Substitutions in a nanobody against mosquito peptidyl-tRNA hydrolase

The starting design was a nanobody (VHH) modelled against a largely helical, glutamate-rich face of peptidyl-tRNA hydrolase from Culicidae. All structures and effects on binding came from computation, and none was measured.

Target sequence: MNLLKSVVKAVAGPTKMVLVVRSDLGLKKGKIASQCAHAAVMCYVRSASVNESMLKRWLVQGQPKIVVKVDDLEGMERIAELAAEKKVVAEIVRDAGRTQVQSGTETVLGLGPDSAEVIDSLAGHLKLM

Starting nanobody: QVQLQESGGGLVQAGGSLRLSCTTSGRTSDIRAISWFRQAPGEEREFVGAIYLSSGRTYYADSVKGRFTISRDNAKNTFYLQMNSLKTEDTAVYYCAALVRYTDYSAISSYRYWGQGTQVTVSS

Predicted complex (target, then binder):
Amino acid sequence: MNLLKSVVKAVAGPTKMVLVVRSDLGLKKGKIASQCAHAAVMCYVRSASVNESMLKRWLVQGQPKIVVKVDDLEGMERIAELAAEKKVVAEIVRDAGRTQVQSGTETVLGLGPDSAEVIDSLAGHLKLM
Amino acid sequence: QVQLQESGGGLVQAGGSLRLSCTTSGRTSDIRAISWFRQAPGEEREFVGAIYLSSGRTYYADSVKGRFTISRDNAKNTFYLQMNSLKTEDTAVYYCAALVRYTDYSAISSYRYWGQGTQVTVSS
């Protein structure tokens, strides 16, 4: 990594992406991993379009990601509404469907990437997976 | 696919009131918010107000705040824009639109699904 870029990263402050998983769905580890990966890609694509400078900061910082859990759909959607109000990228993954969940089930919410402070205001109260 | 249909436009005197309706159909479970926009002749389409379906929260452009109110039918297929204390500058074609992702509700580019519009004319 370029030394100047490392110094700029430290001064500009930390960034992160948070992946919010519905714990009420009982998803198995492999499904959680794939759905979180999908959410991260969706957030990347949206951020490249609407928040490119923040995306570049996050990339330079090593793409920090945290996976947390939320109790149910209502809680997940409330966080997504708040993110939109704060102009934070929010993307919801819908599962294609199998025996575990119905087709179109909202499984993971991706937030950001954005400043760690803003992300924490949205999801800092949630427990880690 | 989401379909939207506005109704209730017309001619009204300044100071008067009018209620617009937006009826939704199709994959209405995809709708996150319903918004109203308006377009005066020669102008860009502009944000008027929005309601989130999950929370019921409403947001309004400064130019209409305190005068316009968005509500929904208990049957959840119809949304209303109640317009009070109308002014001649409120004259426009009014559109309802459906937000199907959690994106900027005030940006035209956030919306893929629009109604056809209904004309509101406010005479002095």

Numbering ran sequentially along each chain, not by an antibody scheme. In the binder's CDR1, Asp30 formed a salt bridge with target Arg94, while Arg32 paired with target Glu77 and Glu106 despite lying near that same arginine. In CDR2, Tyr52 and Ser55 met target Glu81, Arg57 lay against target Arg78, and Tyr59 hydrogen-bonded to target Glu85. In CDR3, Tyr102 rested on target Ala80, Glu81 and Ile92, while Arg101 and Asp104 paired with target Glu91 and Lys87, respectively.

Round 1 combined Tyr52→Phe and Thr103→Arg in the binder. Tyr52 had packed against target Glu81, and Thr103 had only grazed target Arg46 and Ala84. The variant was predicted to gain affinity and became the baseline, the design on which further substitutions were made. Phe52 kept the Glu81 contact, while Arg103 lay along Arg46 and formed a salt bridge with target Glu91. Binder Tyr59 also gained a hydrogen bond to Glu81, and binder Tyr105 settled against target Glu85. Arginine's reach may have outweighed the nearby like charge, but neither substitution could be credited alone.

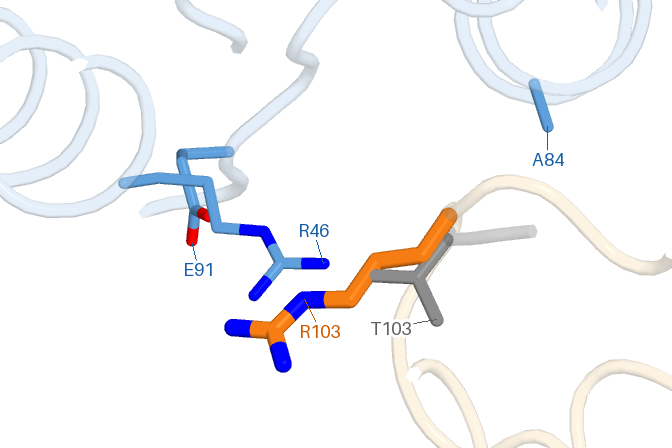
Thr103→Arg, with the old side chain gray, the new one orange, and target Arg46, Ala84 and Glu91 blue. Dashes in these pictures mark polar contacts in a single prediction; the discussion ignores those that don't recur across predictions.

Round 2 tested Tyr102→Leu, at a ring that had covered target Ala80, Glu81 and Ile92. Predicted binding was severely impaired, and the baseline stood. The variant could not be placed reliably on the target. Perhaps this mostly nonpolar patch needed a broad, flat ring, and hydrophobicity alone was not enough.

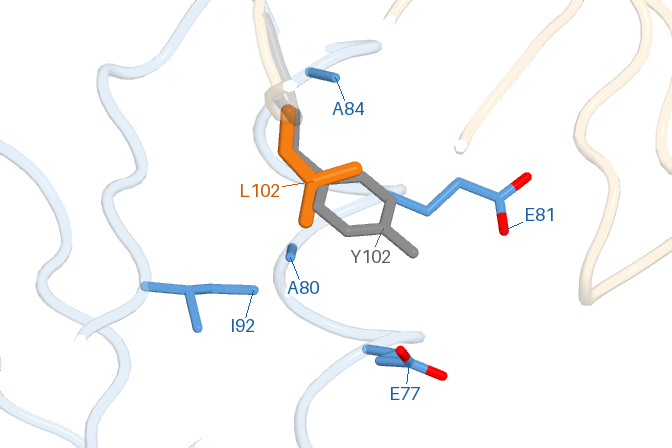
Tyr102→Leu laid onto the baseline pose, with target Glu77, Ala80, Glu81, Ala84 and Ile92.

Round 3 made Phe52→Ile, where the ring had rested on target Glu81. Incorporating it sharply reduced predicted affinity, and Phe52 stayed. No dependable binding mode emerged. A β-branched side chain may have been a poor replacement for the aromatic face that both tyrosine and phenylalanine had offered the glutamate.

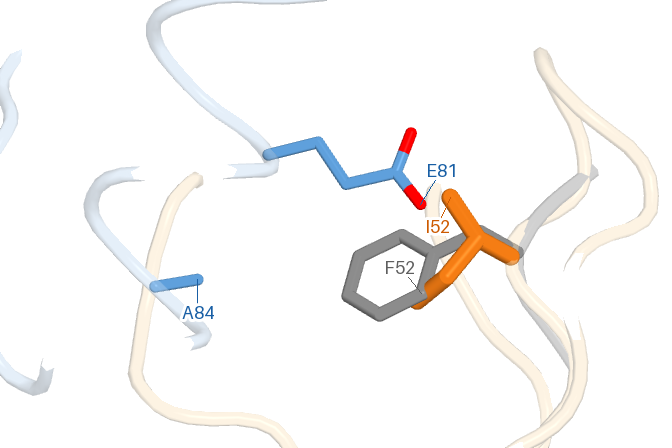
Phe52→Ile laid onto the baseline pose, with target Glu81 and Ala84.

Round 4 paired Arg27→Tyr with Ser106→Thr. Arg27, in CDR1, had made no consistent target contact, and Ser106, in CDR3, had brushed target Lys87. Computed affinity rose, and both substitutions entered the baseline. Neither new residue touched the target steadily, so the contacts did not explain the gain.

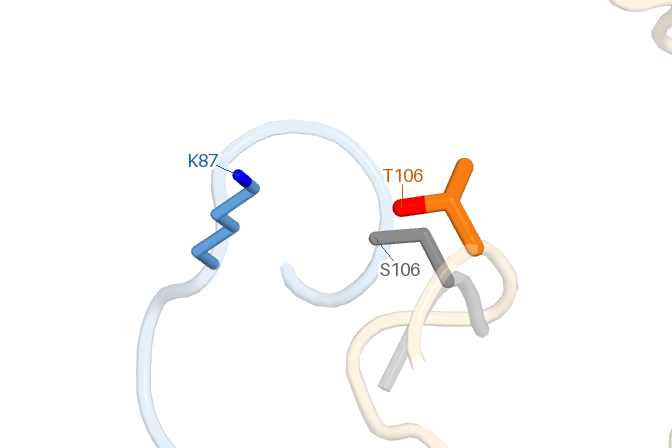
Ser106→Thr beside target Lys87.

Round 5 introduced Ser55→Leu and Arg103→Tyr. Ser55 had hydrogen-bonded to target Glu81, and Arg103 had lain along target Arg46. The variant was predicted to lose much of its affinity and was set aside. Leu55 touched target Glu74, Arg78 and Glu81, and Tyr103 stayed against Arg46. Binder Thr106 gained a hydrogen bond to target Lys87, but Glu81 lost its bonds from binder positions 55 and 59. Covering a carboxylate while removing its polar partners may have been costly, though the change at 103 could equally have mattered.

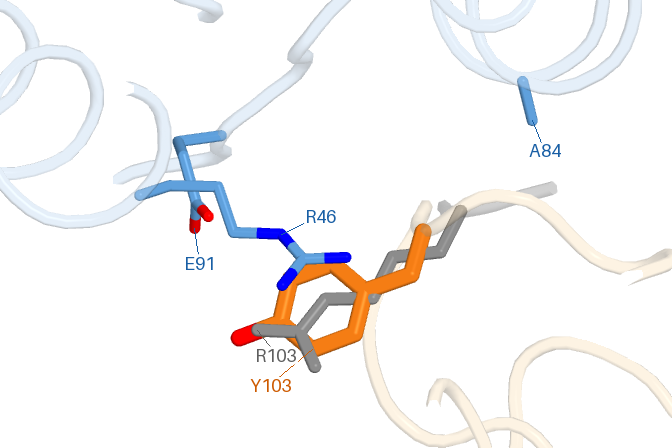
Arg103→Tyr with target Arg46, Ala84 and Glu91.

Round 6 brought Arg103→Thr and Tyr105→Arg, at CDR3 positions that had contacted target Arg46 and Glu85, respectively. Modelled binding was greatly impaired, and neither was kept. The position of the bound nanobody was uncertain, so there were no contacts to interpret and no way to apportion the loss.

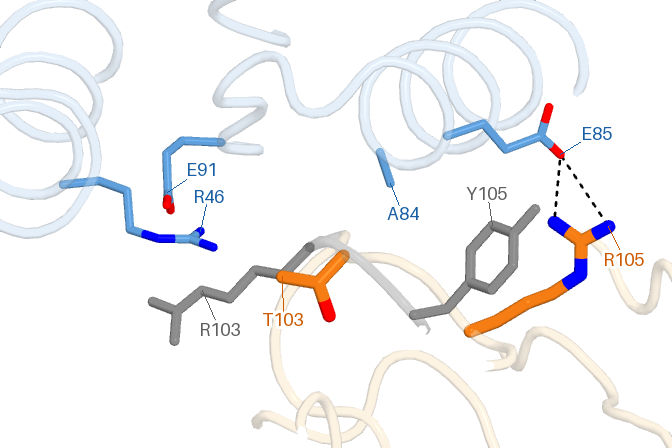
Arg103→Thr and Tyr105→Arg with target Arg46, Ala84, Glu85 and Glu91.

Round 7 combined Phe52→Tyr and Arg103→Val, where the old residues had leaned on target Glu81 and Arg46, respectively. Incorporating them greatly reduced expected affinity, leaving the baseline unchanged. Tyr52 still met Glu81, but Val103 scarcely reached target Arg46 and Ala84. Binder Tyr59 moved its hydrogen bond from Glu81 to target Glu85, and binder Arg101 came near the like charge of Arg46. Lost packing at 103 was a plausible cause, although the added hydroxyl could not be excluded.

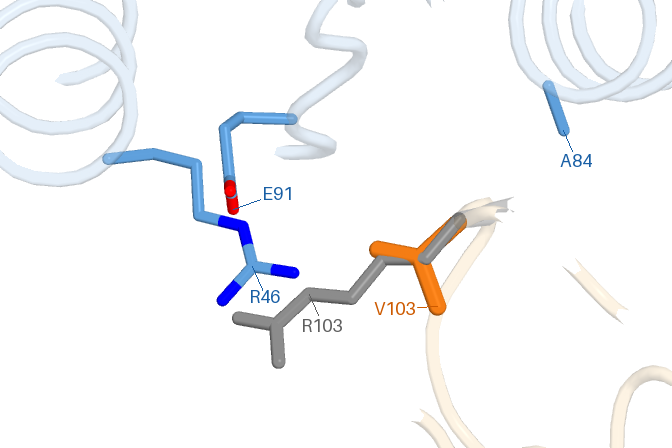
Arg103→Val with target Arg46, Ala84 and Glu91.

Round 8 tested Arg32→Ser with Tyr102→Asn. Arg32 had formed salt bridges with target Glu77 and Glu106, and Tyr102 had covered target Ala80, Glu81 and Ile92. Predicted affinity fell steeply, and the pair was dropped. No trustworthy complex was obtained. The small, neutral replacements presumably supplied neither the charge pairing nor the ring surface, though their separate costs were unknown.

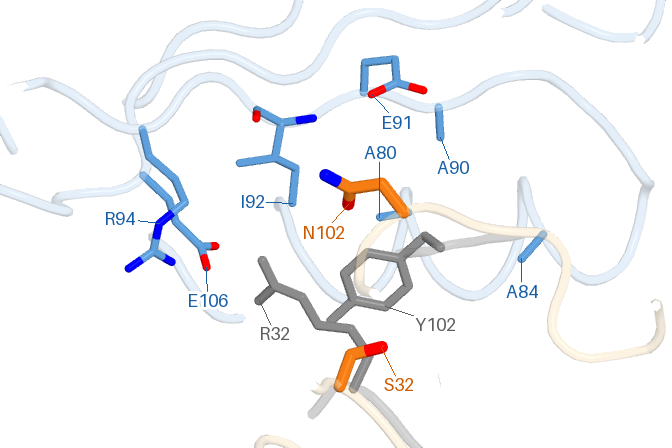
Tyr102→Asn and Arg32→Ser with target Ala80, Ala84, Ile92, Arg94, Glu106 and neighbours.

Round 9 made Arg57→Ser and Tyr102→Arg. Arg57 had lain against target Arg78, and Tyr102 on the patch around target Ala80 and Ile92. The variant was predicted to bind far more weakly and was not kept. Its placement was unresolved. Any relief of repulsion at Arg78 may have been overwhelmed by exchanging a ring for a charge over nonpolar surface.

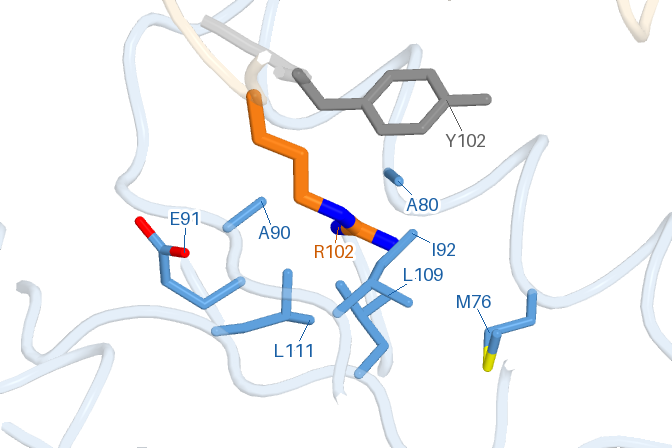
Tyr102→Arg laid onto the baseline pose, with target Met76, Ala80, Ile92, Leu109, Leu111 and neighbours.

Round 10 paired Arg103→Lys with Tyr105→Arg, at residues that had touched target Arg46 and Glu85, respectively. Computed binding was severely impaired, and the baseline stood. The model again settled on no reliable arrangement. Keeping a positive charge at 103 did not rescue a design carrying Arg105, but lysine itself could not be judged from this pair.

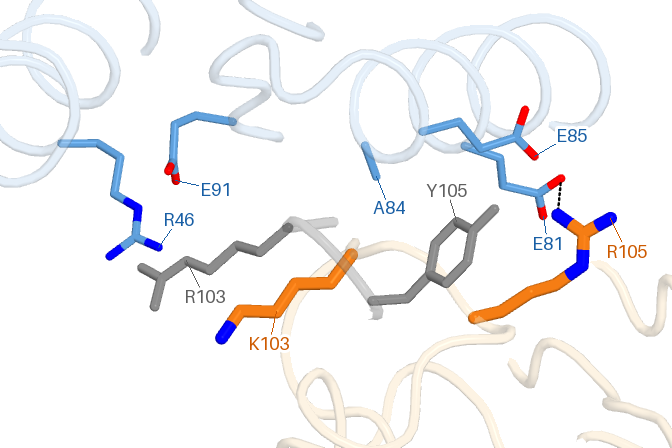
Arg103→Lys and Tyr105→Arg with target Arg46, Glu81, Ala84, Glu85 and Glu91.

Round 11 tested Arg103→Trp alone, replacing the side chain that had run alongside target Arg46. Incorporating it cut predicted affinity sharply, and Arg103 stayed. Trp103 packed instead against target Val50, Lys87, Val88 and Val89. Removing a like-charge pair and adding hydrophobic contacts had not helped, suggesting that a long, flexible, charged group better suited the space near Arg46 and target Glu91.

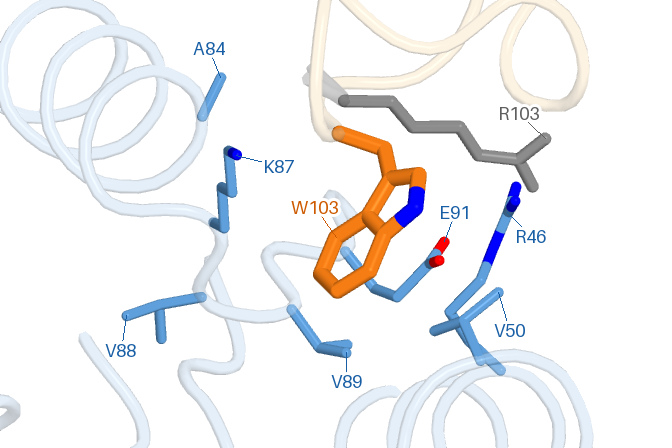
Arg103→Trp with target Arg46, Val50, Ala84, Lys87, Val88, Val89 and Glu91.

Round 12 made Tyr105→Ile, where the ring had rested on target Glu85. Predicted affinity rose substantially, and Ile105 joined the baseline. It packed against target Ala84, and the two residues formed a hydrogen bond between their backbones. Binder Phe52 also reached Ala84, and binder Ser54 and Ser55 gained backbone hydrogen bonds to target Glu81, while Tyr59 lost its bond there. The smaller side chain probably let both loops sit closer to the helix.

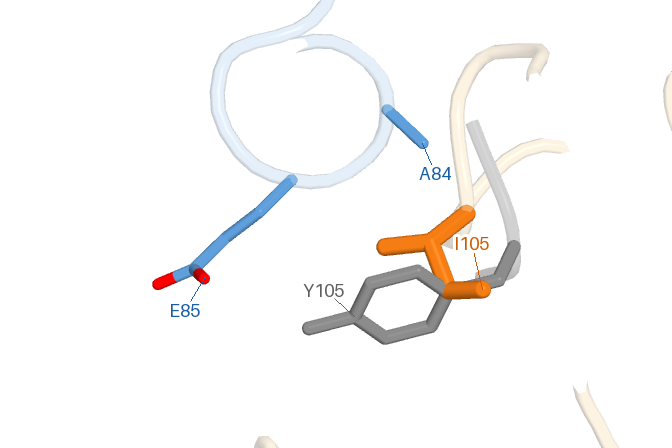
Tyr105→Ile with target Ala84 and Glu85.

Round 13 applied Phe52→Tyr and Arg103→Val to this baseline. Phe52 had contacted target Glu81 and Ala84, and Arg103 target Arg46. Modelled binding was greatly impaired, and neither was retained. Tyr52 kept only Glu81, and Val103 made just glancing contact. Binder Ile105 lost both interactions with Ala84, and Ser54 its backbone bond to Glu81, while binder Arg101 paired with target Glu91 near Arg46. Together, the substitutions appeared to undo the close seating on the helix.

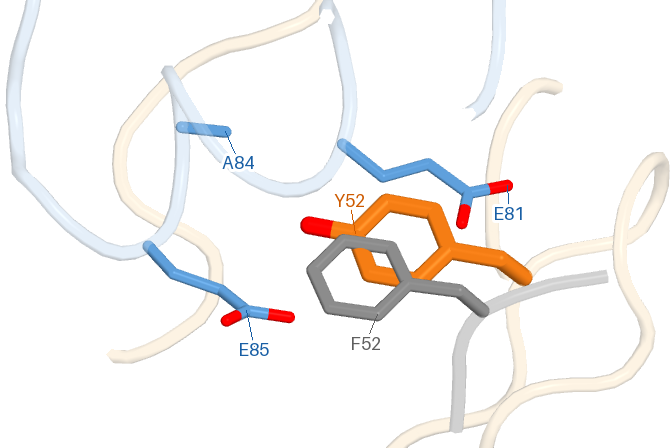
Phe52→Tyr with target Glu81, Ala84 and Glu85.

Round 14 tested Tyr59→Phe, at a CDR2 ring that had lain against target Glu85. Incorporating it left expected affinity about the same, and the baseline kept Tyr59. Phe59 made the same contact, suggesting that the hydroxyl added little in this setting.

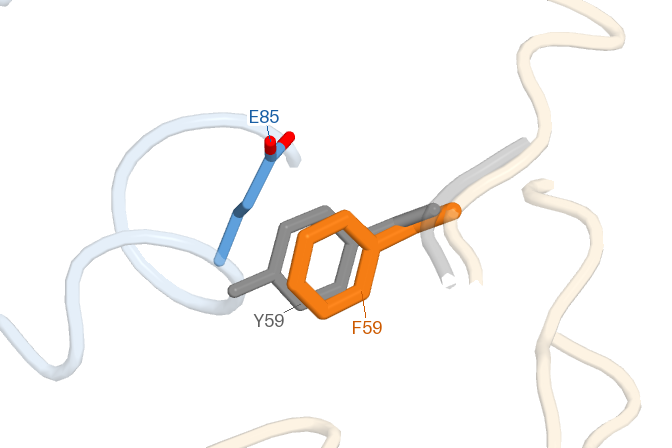
Tyr59→Phe beside target Glu85.

Round 15 combined Arg32→Gln and Arg103→Ser. Arg32 had paired with target Glu77 and Glu106, and Arg103 had touched target Arg46. Computed affinity fell steeply, and both were discarded. Gln32 had no lasting contact, and Ser103 only skimmed the surface. Binder Ile105 gained contact with target Glu85, but binder Arg57 lost a salt bridge there, and binder Ser54 lost contacts with Glu77 and target Glu81. Removing two positive charges from an acidic interface probably loosened it broadly, though neither change was isolated.

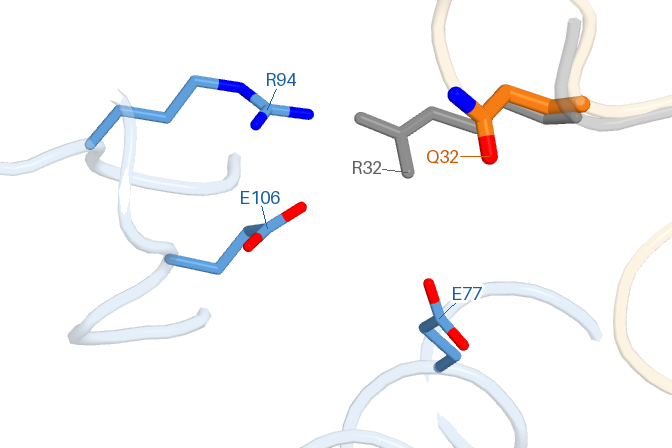
Arg32→Gln with target Glu77, Arg94 and Glu106.

The best design of the series was the round 12 variant, predicted to bind far better than the start. It carried Arg27→Tyr, Tyr52→Phe, Thr103→Arg, Tyr105→Ile and Ser106→Thr, and its interface was modelled with confidence.

Final nanobody: QVQLQESGGGLVQAGGSLRLSCTTSGYTSDIRAISWFRQAPGEEREFVGAIFLSSGRTYYADSVKGRFTISRDNAKNTFYLQMNSLKTEDTAVYYCAALVRYRDITAISSYRYWGQGTQVTVSS

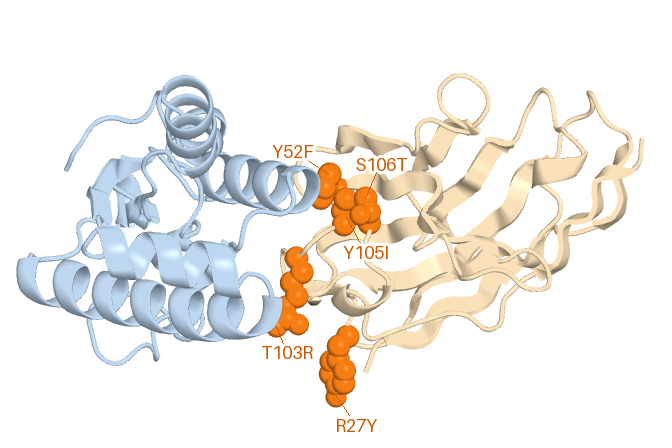
The final complex, with the target pale blue, the binder pale orange, and side chains differing from the start as orange spheres.

The predictions favored a binder seated closely on the target helix from Glu77 to Glu85. That meant aromatic rings at binder positions 52 and 102, with Phe52 on target Glu81 and Ala84 and Tyr102 on target Ala80, Glu81 and Ile92. Position 105 did best with a compact hydrophobic residue, isoleucine, whose backbone could bond to Ala84. Arginine was favored at 103 despite nearby target Arg46, although its Glu91 salt bridge did not persist and only tryptophan was compared with it in isolation. Position 59 accepted tyrosine or phenylalanine.

Around this core, the favored design gave the target's charges polar partners: binder Arg32 for Glu77 and Glu106, Ser54 and Ser55 for Glu81, Arg57 for Glu85, and Asp104 and, in the final model, Thr106 for Lys87. The predictions argued directly against isoleucine at 52, leucine at 102 and tryptophan at 103. Less certainly, because the substitutions came in pairs, they argued against neutral residues at 32, leucine at 55, asparagine or arginine at 102, short side chains at 103 and arginine at 105.